Designing a minibinder for dihydroneopterin aldolase

This site on dihydroneopterin aldolase from Ideonella sakaiensis poses a problem of mixed chemistry. Its helices and loops set nonpolar leucine, valine and proline among threonine, glutamate and arginine, so a binder has to cover greasy surface without stranding charges or hydrogen-bonding groups away from water. All structures and binding effects described here are predicted by computation, and none comes from an experiment.

The target sequence is: MSLPRPAMALPADPAAPPLAGPEGLDLVFIEGFVGHTVIGIHTSELHQPQPLVIDVCAGLPPLRACHSDAIGDTLDYGVLRERLQRLMAEHRVTLLEALAEQIATLALTEFGAHWVRVRVAKPRKFPDVSAVGVQIERRRAPAAPAGAATGTGQGAAAVLRLIGNGMVPGPSR

The starting binder, 72 residues long, is: SHRRAELEAQREQYLQFHFTLEDVARWLQRQVEQAGGEEAEEFYRLYQRAQRLMAQARRKLEEVQYQLAQLQ

Co-folded model of the target and the binder:
């Protein structure tokens, strides 16, 4: 059985404005994560792990943990760190750009981020530079318009019907 | 290439499906908290199914991202 097709897949518009930054979001971050992994296209890099320094800054809706003091109301950076460690061992990509994309997807899909900035650097790759690397910024596509005064758009309604086999209880009034 | 374009479209489709499922799961979680008895149990079963589909979408995303990386 194949997954249903997402209803909100929109093509990129080359005239579209740059993606918005993290305005309206609270930021949680890991700075200076050091992982060792095989990555790169240079002959010396193909079979030997090298250090990478990774910074992840995730934007979430205003954190309830600021008021509740509960770990469940924020991004758990300890879990994110563990996930990054696994990714260092499990990724199958060659370029820092592709690795950064995987980290960004991880933040957006597993940690509730609505916006993310990822920096991946090879420290001291050359004697005259402190680091070389990539930095990318990603965010979720804009939300679908609210349906009947709710957050359920046509894509959400279709997913609800799929999950409920066509019969989904309505919300209580 | 044509293959790259197809994979990029698939990645975007799985991303959007995942985010839609996340919204649905959040709504279902609220329904479980507000409902009682058998109605809450039905909403909870739907919530669990949404969570399983989200995990499937994440696995598909990982595979698609890997395939895109191999085209470089």
């Amino acid at each position: 059985m194949s997954l249903p097709r997402p209803a909100m897949a929109l093509p990129a518009d080359p005239a579209a404005p740059p993606l918005a930054g993290p305005e309206g979001l609270d930021l949680v971050f890991i700075e200076g994560f050091v992982g060792h992994t095989v990555i790169g296209i240079h002959t010396s890099e193909l079979h030997q792990p090298q250090p990478l320094v990774i910074d992840v800054c995730a934007g979430l809706p205003p954190l309830r943990a600021c008021h509740s003091d509960a770990i469940g109301d924020t991004l758990d950076y300890g879990v994110l760190r563990e996930r990054l460690q696994r990714l260092m061992a499990e990724h199958r990509v060659t370029l820092l750009e592709a690795l950064a994309e995987q980290i960004a997807t991880l933040a957006l899909t597993e940690f509730g981020a609505h916006w993310v900035r990822v920096r991946v650097a090879k420290p001291r790759k050359f004697p005259d530079v402190s680091a070389v690397g990539v930095q990318i910024e990603r965010r979720r596509a804009p939300a679908a318009p609210a349906g009947a005064a709710t957050g359920t758009g046509q894509g959400a309604a279709a997913v609800l019907r799929l999950i409920g086999n066509g019969m989904v209880p309505g919300p209580s009034r | 290439s044509h293959r790259r374009a197809e994979l990029e479209a698939q990645r975007e489709q799985y991303l959007q499906f995942h985010f839609t499922l996340e919204d649905v799961a959040r709504w279902l979680q609220r329904q479980v908290e507000q409902a009682g008895g058998e109605e809450a149990e039905e909403f909870y079963r739907l919530y669990q199914r949404a969570q399983r589909l989200m995990a499937q979408a994440r696995r598909k995303l990982e595979e698609v991202q890997y395939q895109l990386a191999q085209l470089q």

The binder meets the target with two helices. Each candidate is made from the baseline, the best design so far, and compared with it.

1. What does R49→E do in the binder's second helix? Predicted affinity is about the same, and the baseline stays. R49 lies against target I163 and hydrogen-bonds to its backbone. Glutamate, shorter and unable to donate that bond, finds no lasting partner. The pose shifts, and binder Q65 and Q70 lose contacts with target Q102 and R92. The arginine's bond appears dispensable in this design.

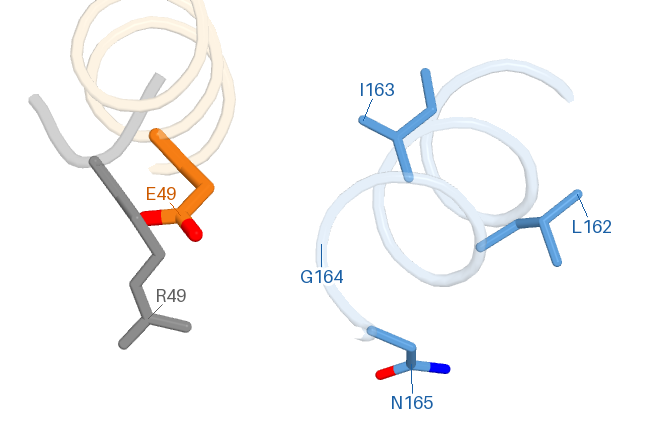
R49→E, with the old side chain in gray, the new one in orange and target residues L162, I163, G164 and N165 in blue. Here and below, any dashes link polar atoms that lie close in one sampled model; a bond that most other predictions lack is treated as absent in the text.

2. How does Q13→I/F43→L/L46→V fare? It leaves predicted affinity essentially unchanged and is not kept. In a shifted pose, binder I13 reaches target P169, where Q13 had no regular contact. Position 43 gives up P169 and only grazes target A156, while position 46 moves from target I163 to L160. Binder Q70 also loses its bond to the target. Nonpolar contacts seem to be traded with no net gain.

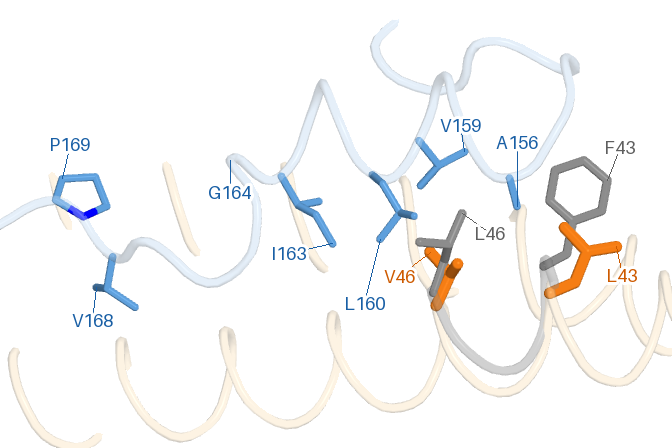
L46→V and F43→L near target A156, L160, I163 and P169.

3. What comes of L21→F/L53→A/Y66→F? Predicted affinity is lower, so the baseline stands. Binder L21 rests on target V159, L53 brushes I163, and Y66 lies against R92. The candidate has no reliable pose to compare with these. Added bulk at 21, a shorter side chain at 53 or the missing hydroxyl at 66 could each contribute, and their effects cannot be separated.

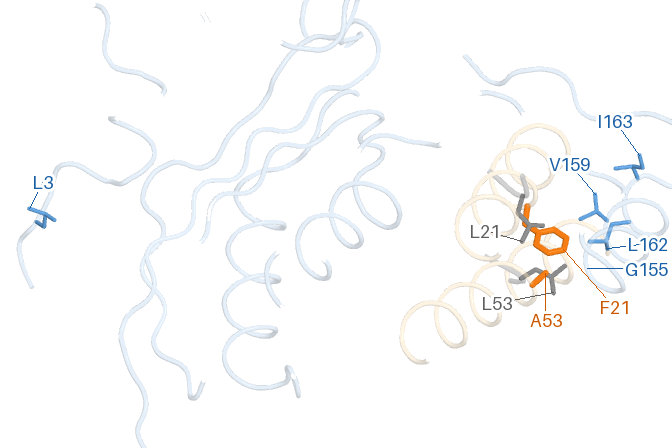
L21→F and L53→A near target V159, L162 and I163.

4. What happens with L15→Q in the first helix? Predicted affinity is much lower, and the mutation is dropped. Binder L15 only lightly touches target T105 and T109, yet with glutamine no dependable pose emerges. So slight a contact does not explain the loss. Perhaps leucine provides a nonpolar support that a polar amide cannot.

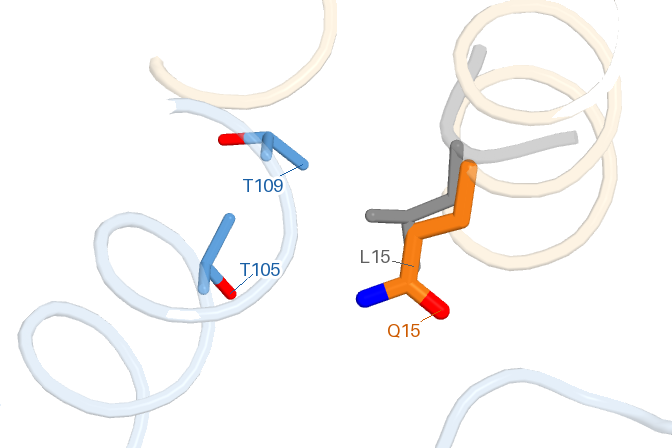
L15→Q beside target T105 and T109.

5. And L61→I, in the second helix? This candidate has higher predicted affinity and becomes the baseline. Both side chains just brush target T105 and T109. Elsewhere, binder R11 gains a salt bridge to target E101, while Q65 loses target Q102 and Q70 loses its bond to the R92 backbone. Isoleucine branches closer to the backbone and may adjust how the helices sit, but its own contacts do not account for the gain.

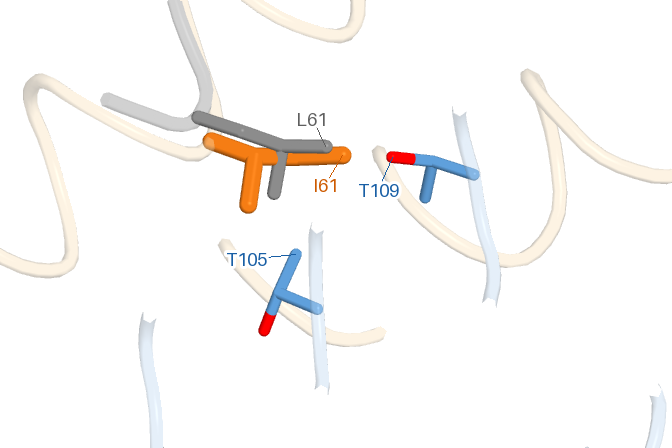
L61→I beside target T105 and T109.

6. What is the effect of R58→K? Predicted affinity is far lower, and arginine stays. Binder R58 lies across target T109 and E110, whereas the lysine candidate cannot be placed with confidence. Since both residues are positive, charge alone is apparently insufficient. Arginine's longer reach and broad, flat guanidinium group may fit this surface better.

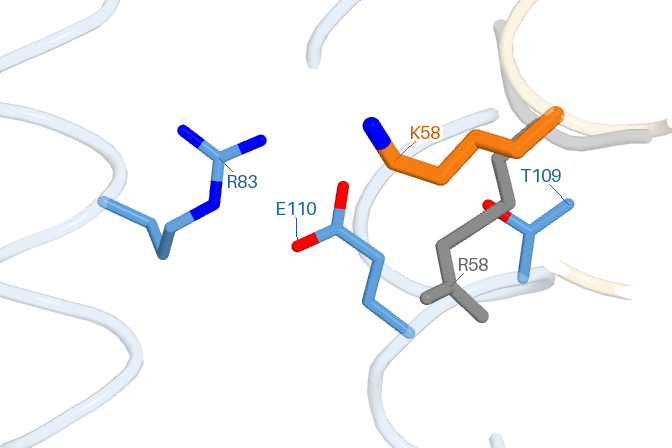
R58→K near target R83, T109 and E110.

7. How does the design respond to A50→G? Its predicted affinity is much lower, and the baseline is retained. Binder A50 makes only glancing contact with target I163, and the glycine version has no trustworthy pose. Glycine removes a methyl group and makes the backbone more flexible, so a weakened second helix is a plausible cause.

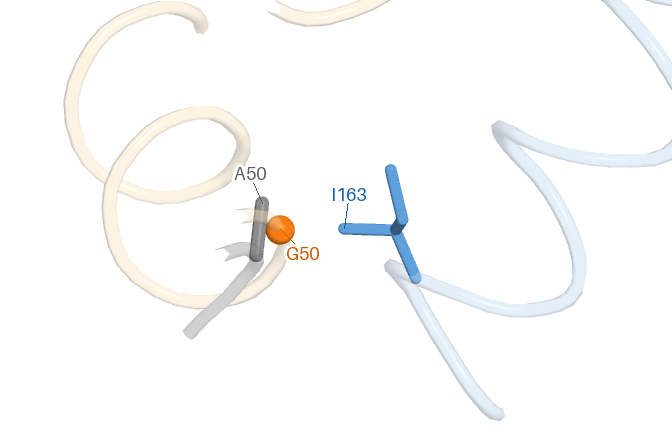
A50→G beside target I163.

8. What follows from E12→R/F43→M/R49→P? The set gives far lower predicted affinity and is discarded. In the baseline, binder E12 skims target A141, F43 rests on P169 and R49 on I163. The candidate's placement is uncertain. Proline is a natural suspect because it interrupts a helix's backbone hydrogen bonds, and glutamate was tolerated at 49. The charge reversal at 12 and the loss of the ring at 43 may also matter.

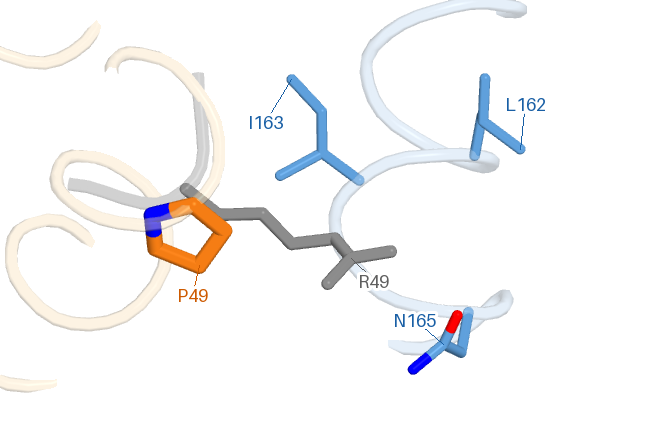
R49→P near target L162, I163 and N165, with the candidate laid onto the earlier design's pose.

9. What does Q65→L bring to the second helix? Predicted affinity is higher, and the mutation joins the baseline. Binder Q65 touches target T105 and hydrogen-bonds to it. Leucine gives up that bond but lies against both Q102 and T105, while binder L46 loses contact with target I163. Polar residues have nonpolar carbons too, and covering them seems worth more here than the hydrogen bond.

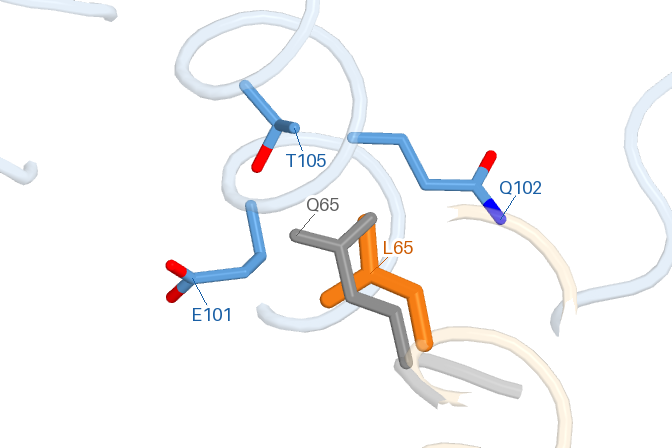
Q65→L near target E101, Q102 and T105.

10. How does R11→K/V24→T/E62→A turn out? With higher predicted affinity, it is carried forward whole. Binder K11 keeps the salt bridge to target E101. Position 24 goes from touching target V159 and L160 to A156 and L160, and position 62 has no persistent contact before or after. The pose shifts, bringing binder Q10, Y14 and F17 against target P171, G170 and V168 respectively. This added coverage of the loop may explain the gain, though no single mutation can be credited.

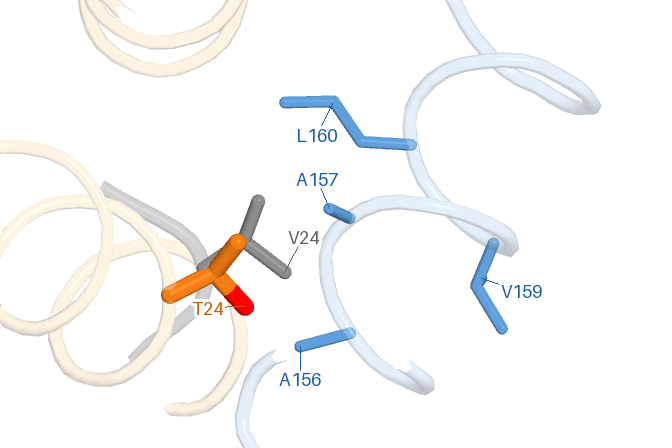
V24→T near target A156, A157, V159 and L160.

11. What about K60→E in the second helix? Predicted affinity hardly moves, and the baseline holds. Neither side chain steadily engages the target, which may be why reversing the charge is tolerated. Binder Q10 and Y14 lose their contacts with target P171 and G170, and R49 loses a hydrogen bond to the target's G164 backbone, all without evident cost.

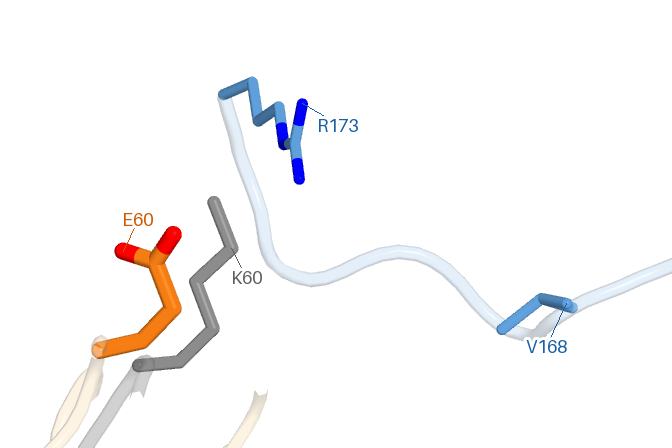
K60→E near target V168 and R173.

12. Where does F19→I/R30→K/L65→K lead? To much lower predicted affinity, so none of it is kept. Binder F19 nestles against target L108, T109 and R140, L65 covers Q102 and T105, and R30 has no regular partner. No convincing pose is found for the candidate. Losing the broad ring at 19 or putting a charge on the patch under 65 could each be costly, but neither is tested alone.

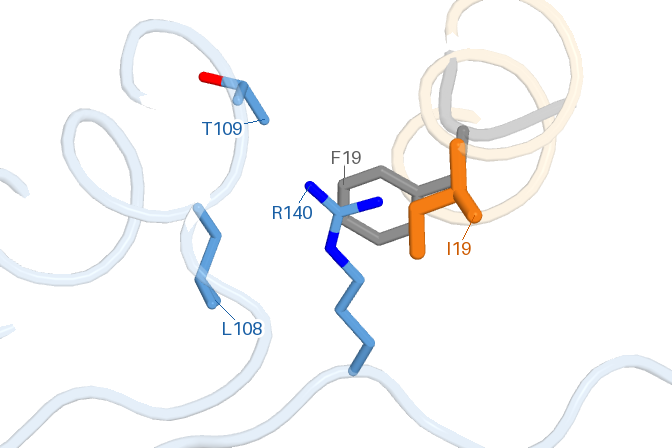
F19→I near target L108, T109 and R140, with the candidate laid onto the earlier design's pose.

13. What results from E22→D in the first helix? Predicted affinity is lower, and glutamate remains. Both acids form a salt bridge with target R140, and in the candidate that arginine also pairs with binder D23 and hydrogen-bonds to the F19 backbone. The contacts therefore do not explain the decline. Aspartate is shorter and less suited to a helix, so it may reach R140 at some cost in geometry.

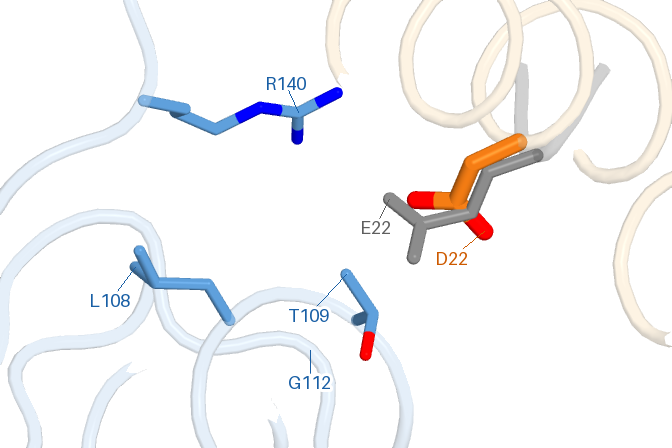
E22→D near target L108, T109, G112 and R140.

14. How does L15→V play out? Predicted affinity is far lower, and leucine is retained. Its light touch on target T109 disappears with valine, the pose shifts, and binder Q10, Y14 and F17 lose target P171, G170 and V168. Valine is nonpolar but short, while the glutamine tried earlier is long but polar. Together they suggest that this position needs both leucine's shape and its greasy character.

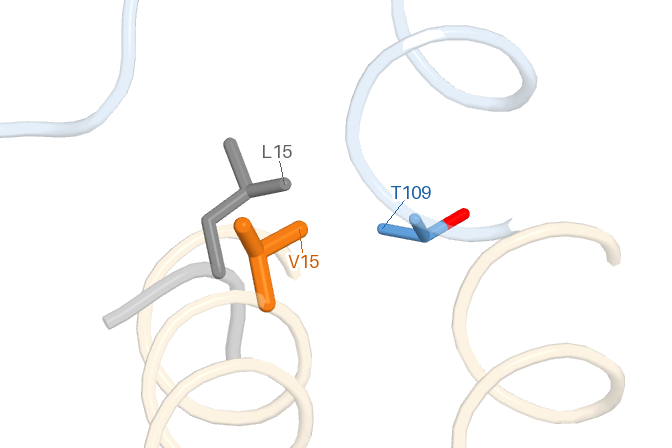
L15→V beside target T109.

15. What does K60→H change? Predicted affinity is about level, so the baseline is unaltered. Histidine's ring reaches target V168, where lysine had no stable contact, while binder R49 loses its bond to the target's G164 backbone. With lysine, glutamate and histidine faring alike, position 60 seems to contribute little.

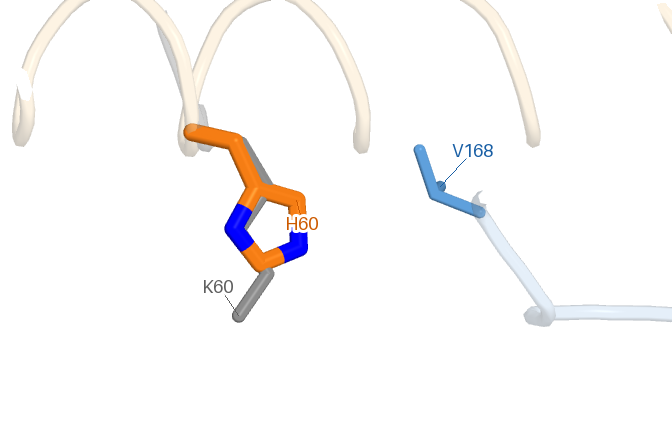
K60→H beside target V168.

16. What happens with R26→E in the first helix? The candidate has lower predicted affinity and is set aside. Neither residue holds a steady contact with the target. Binder D23 gains a salt bridge to target R140, while Q10, Y14 and R49 lose contacts with target P171, G170 and G164. Those same losses were harmless with K60→E, so they are a poor explanation. Another acid near binder E22 and D23 might instead strain the helix through repulsion.

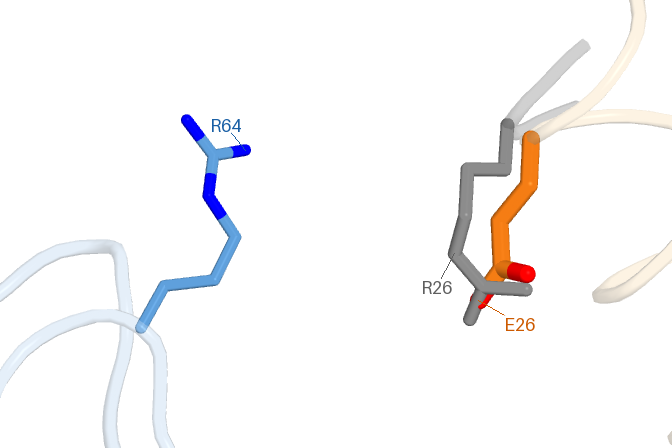
R26→E shown with target R64.

17. How does Y14→F fare? Predicted affinity is much the same, and the baseline stays. Binder Y14 spreads over target V168, G170 and P171, whereas phenylalanine, lacking the hydroxyl, settles against M167. Binder Q10, F17 and Q56 lose target P171, P169 and V168 respectively. This loop appears to accept an aromatic ring in more than one arrangement.

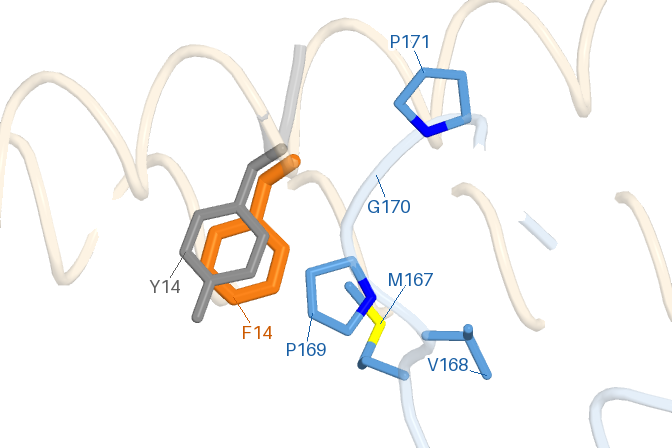
Y14→F near target M167, V168, P169, G170 and P171.

The best design overall is candidate 10, which carries R11→K/V24→T/L61→I/E62→A/Q65→L. Its modelled interface is confident, and its predicted affinity is far higher than the starting binder's.

Its sequence is: SHRRAELEAQKEQYLQFHFTLEDTARWLQRQVEQAGGEEAEEFYRLYQRAQRLMAQARRKIAEVLYQLAQLQ

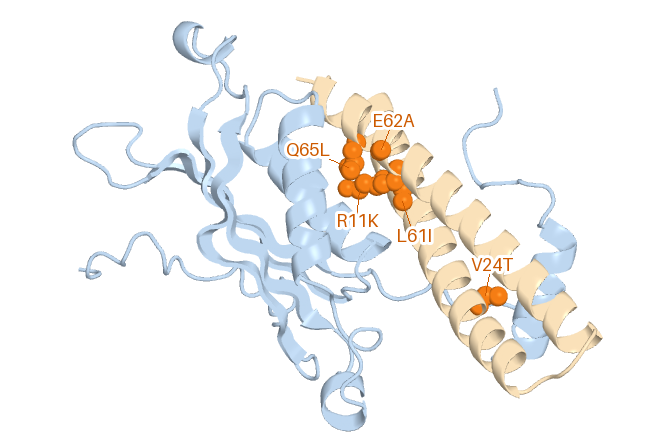
The final complex, with the target in pale blue, the binder in pale orange and side chains that differ from the start as orange spheres.

What does this target want from a binder? The predictions favor closely fitted side chains along the target helix bearing Q102, T105 and T109: leucine at binder positions 15 and 65, isoleucine at 61 and arginine at 58. Beside them, binder H18 hydrogen-bonds to the target's T109 backbone and F19 covers L108, T109 and R140, though neither is tested alone. For charge pairing, the favored design sets lysine at 11 against target E101 and glutamate at 22 against R140.

Farther along the target, binder Y14 and F17 lay aromatic rings on the V168 to P171 loop, while T24, W27 and L46 cover the helix from G153 to L160. Position 60 tolerates varied chemistry, and 14 accepts either ring tried.

The predictions argue against glutamine or valine at 15, lysine at 58, aspartate at 22, glutamate at 26 and glycine at 50, and, less certainly, proline at 49. They favor preserving side-chain shape and sound helices over simply adding polar contacts, even at positions that seem hardly to meet the target.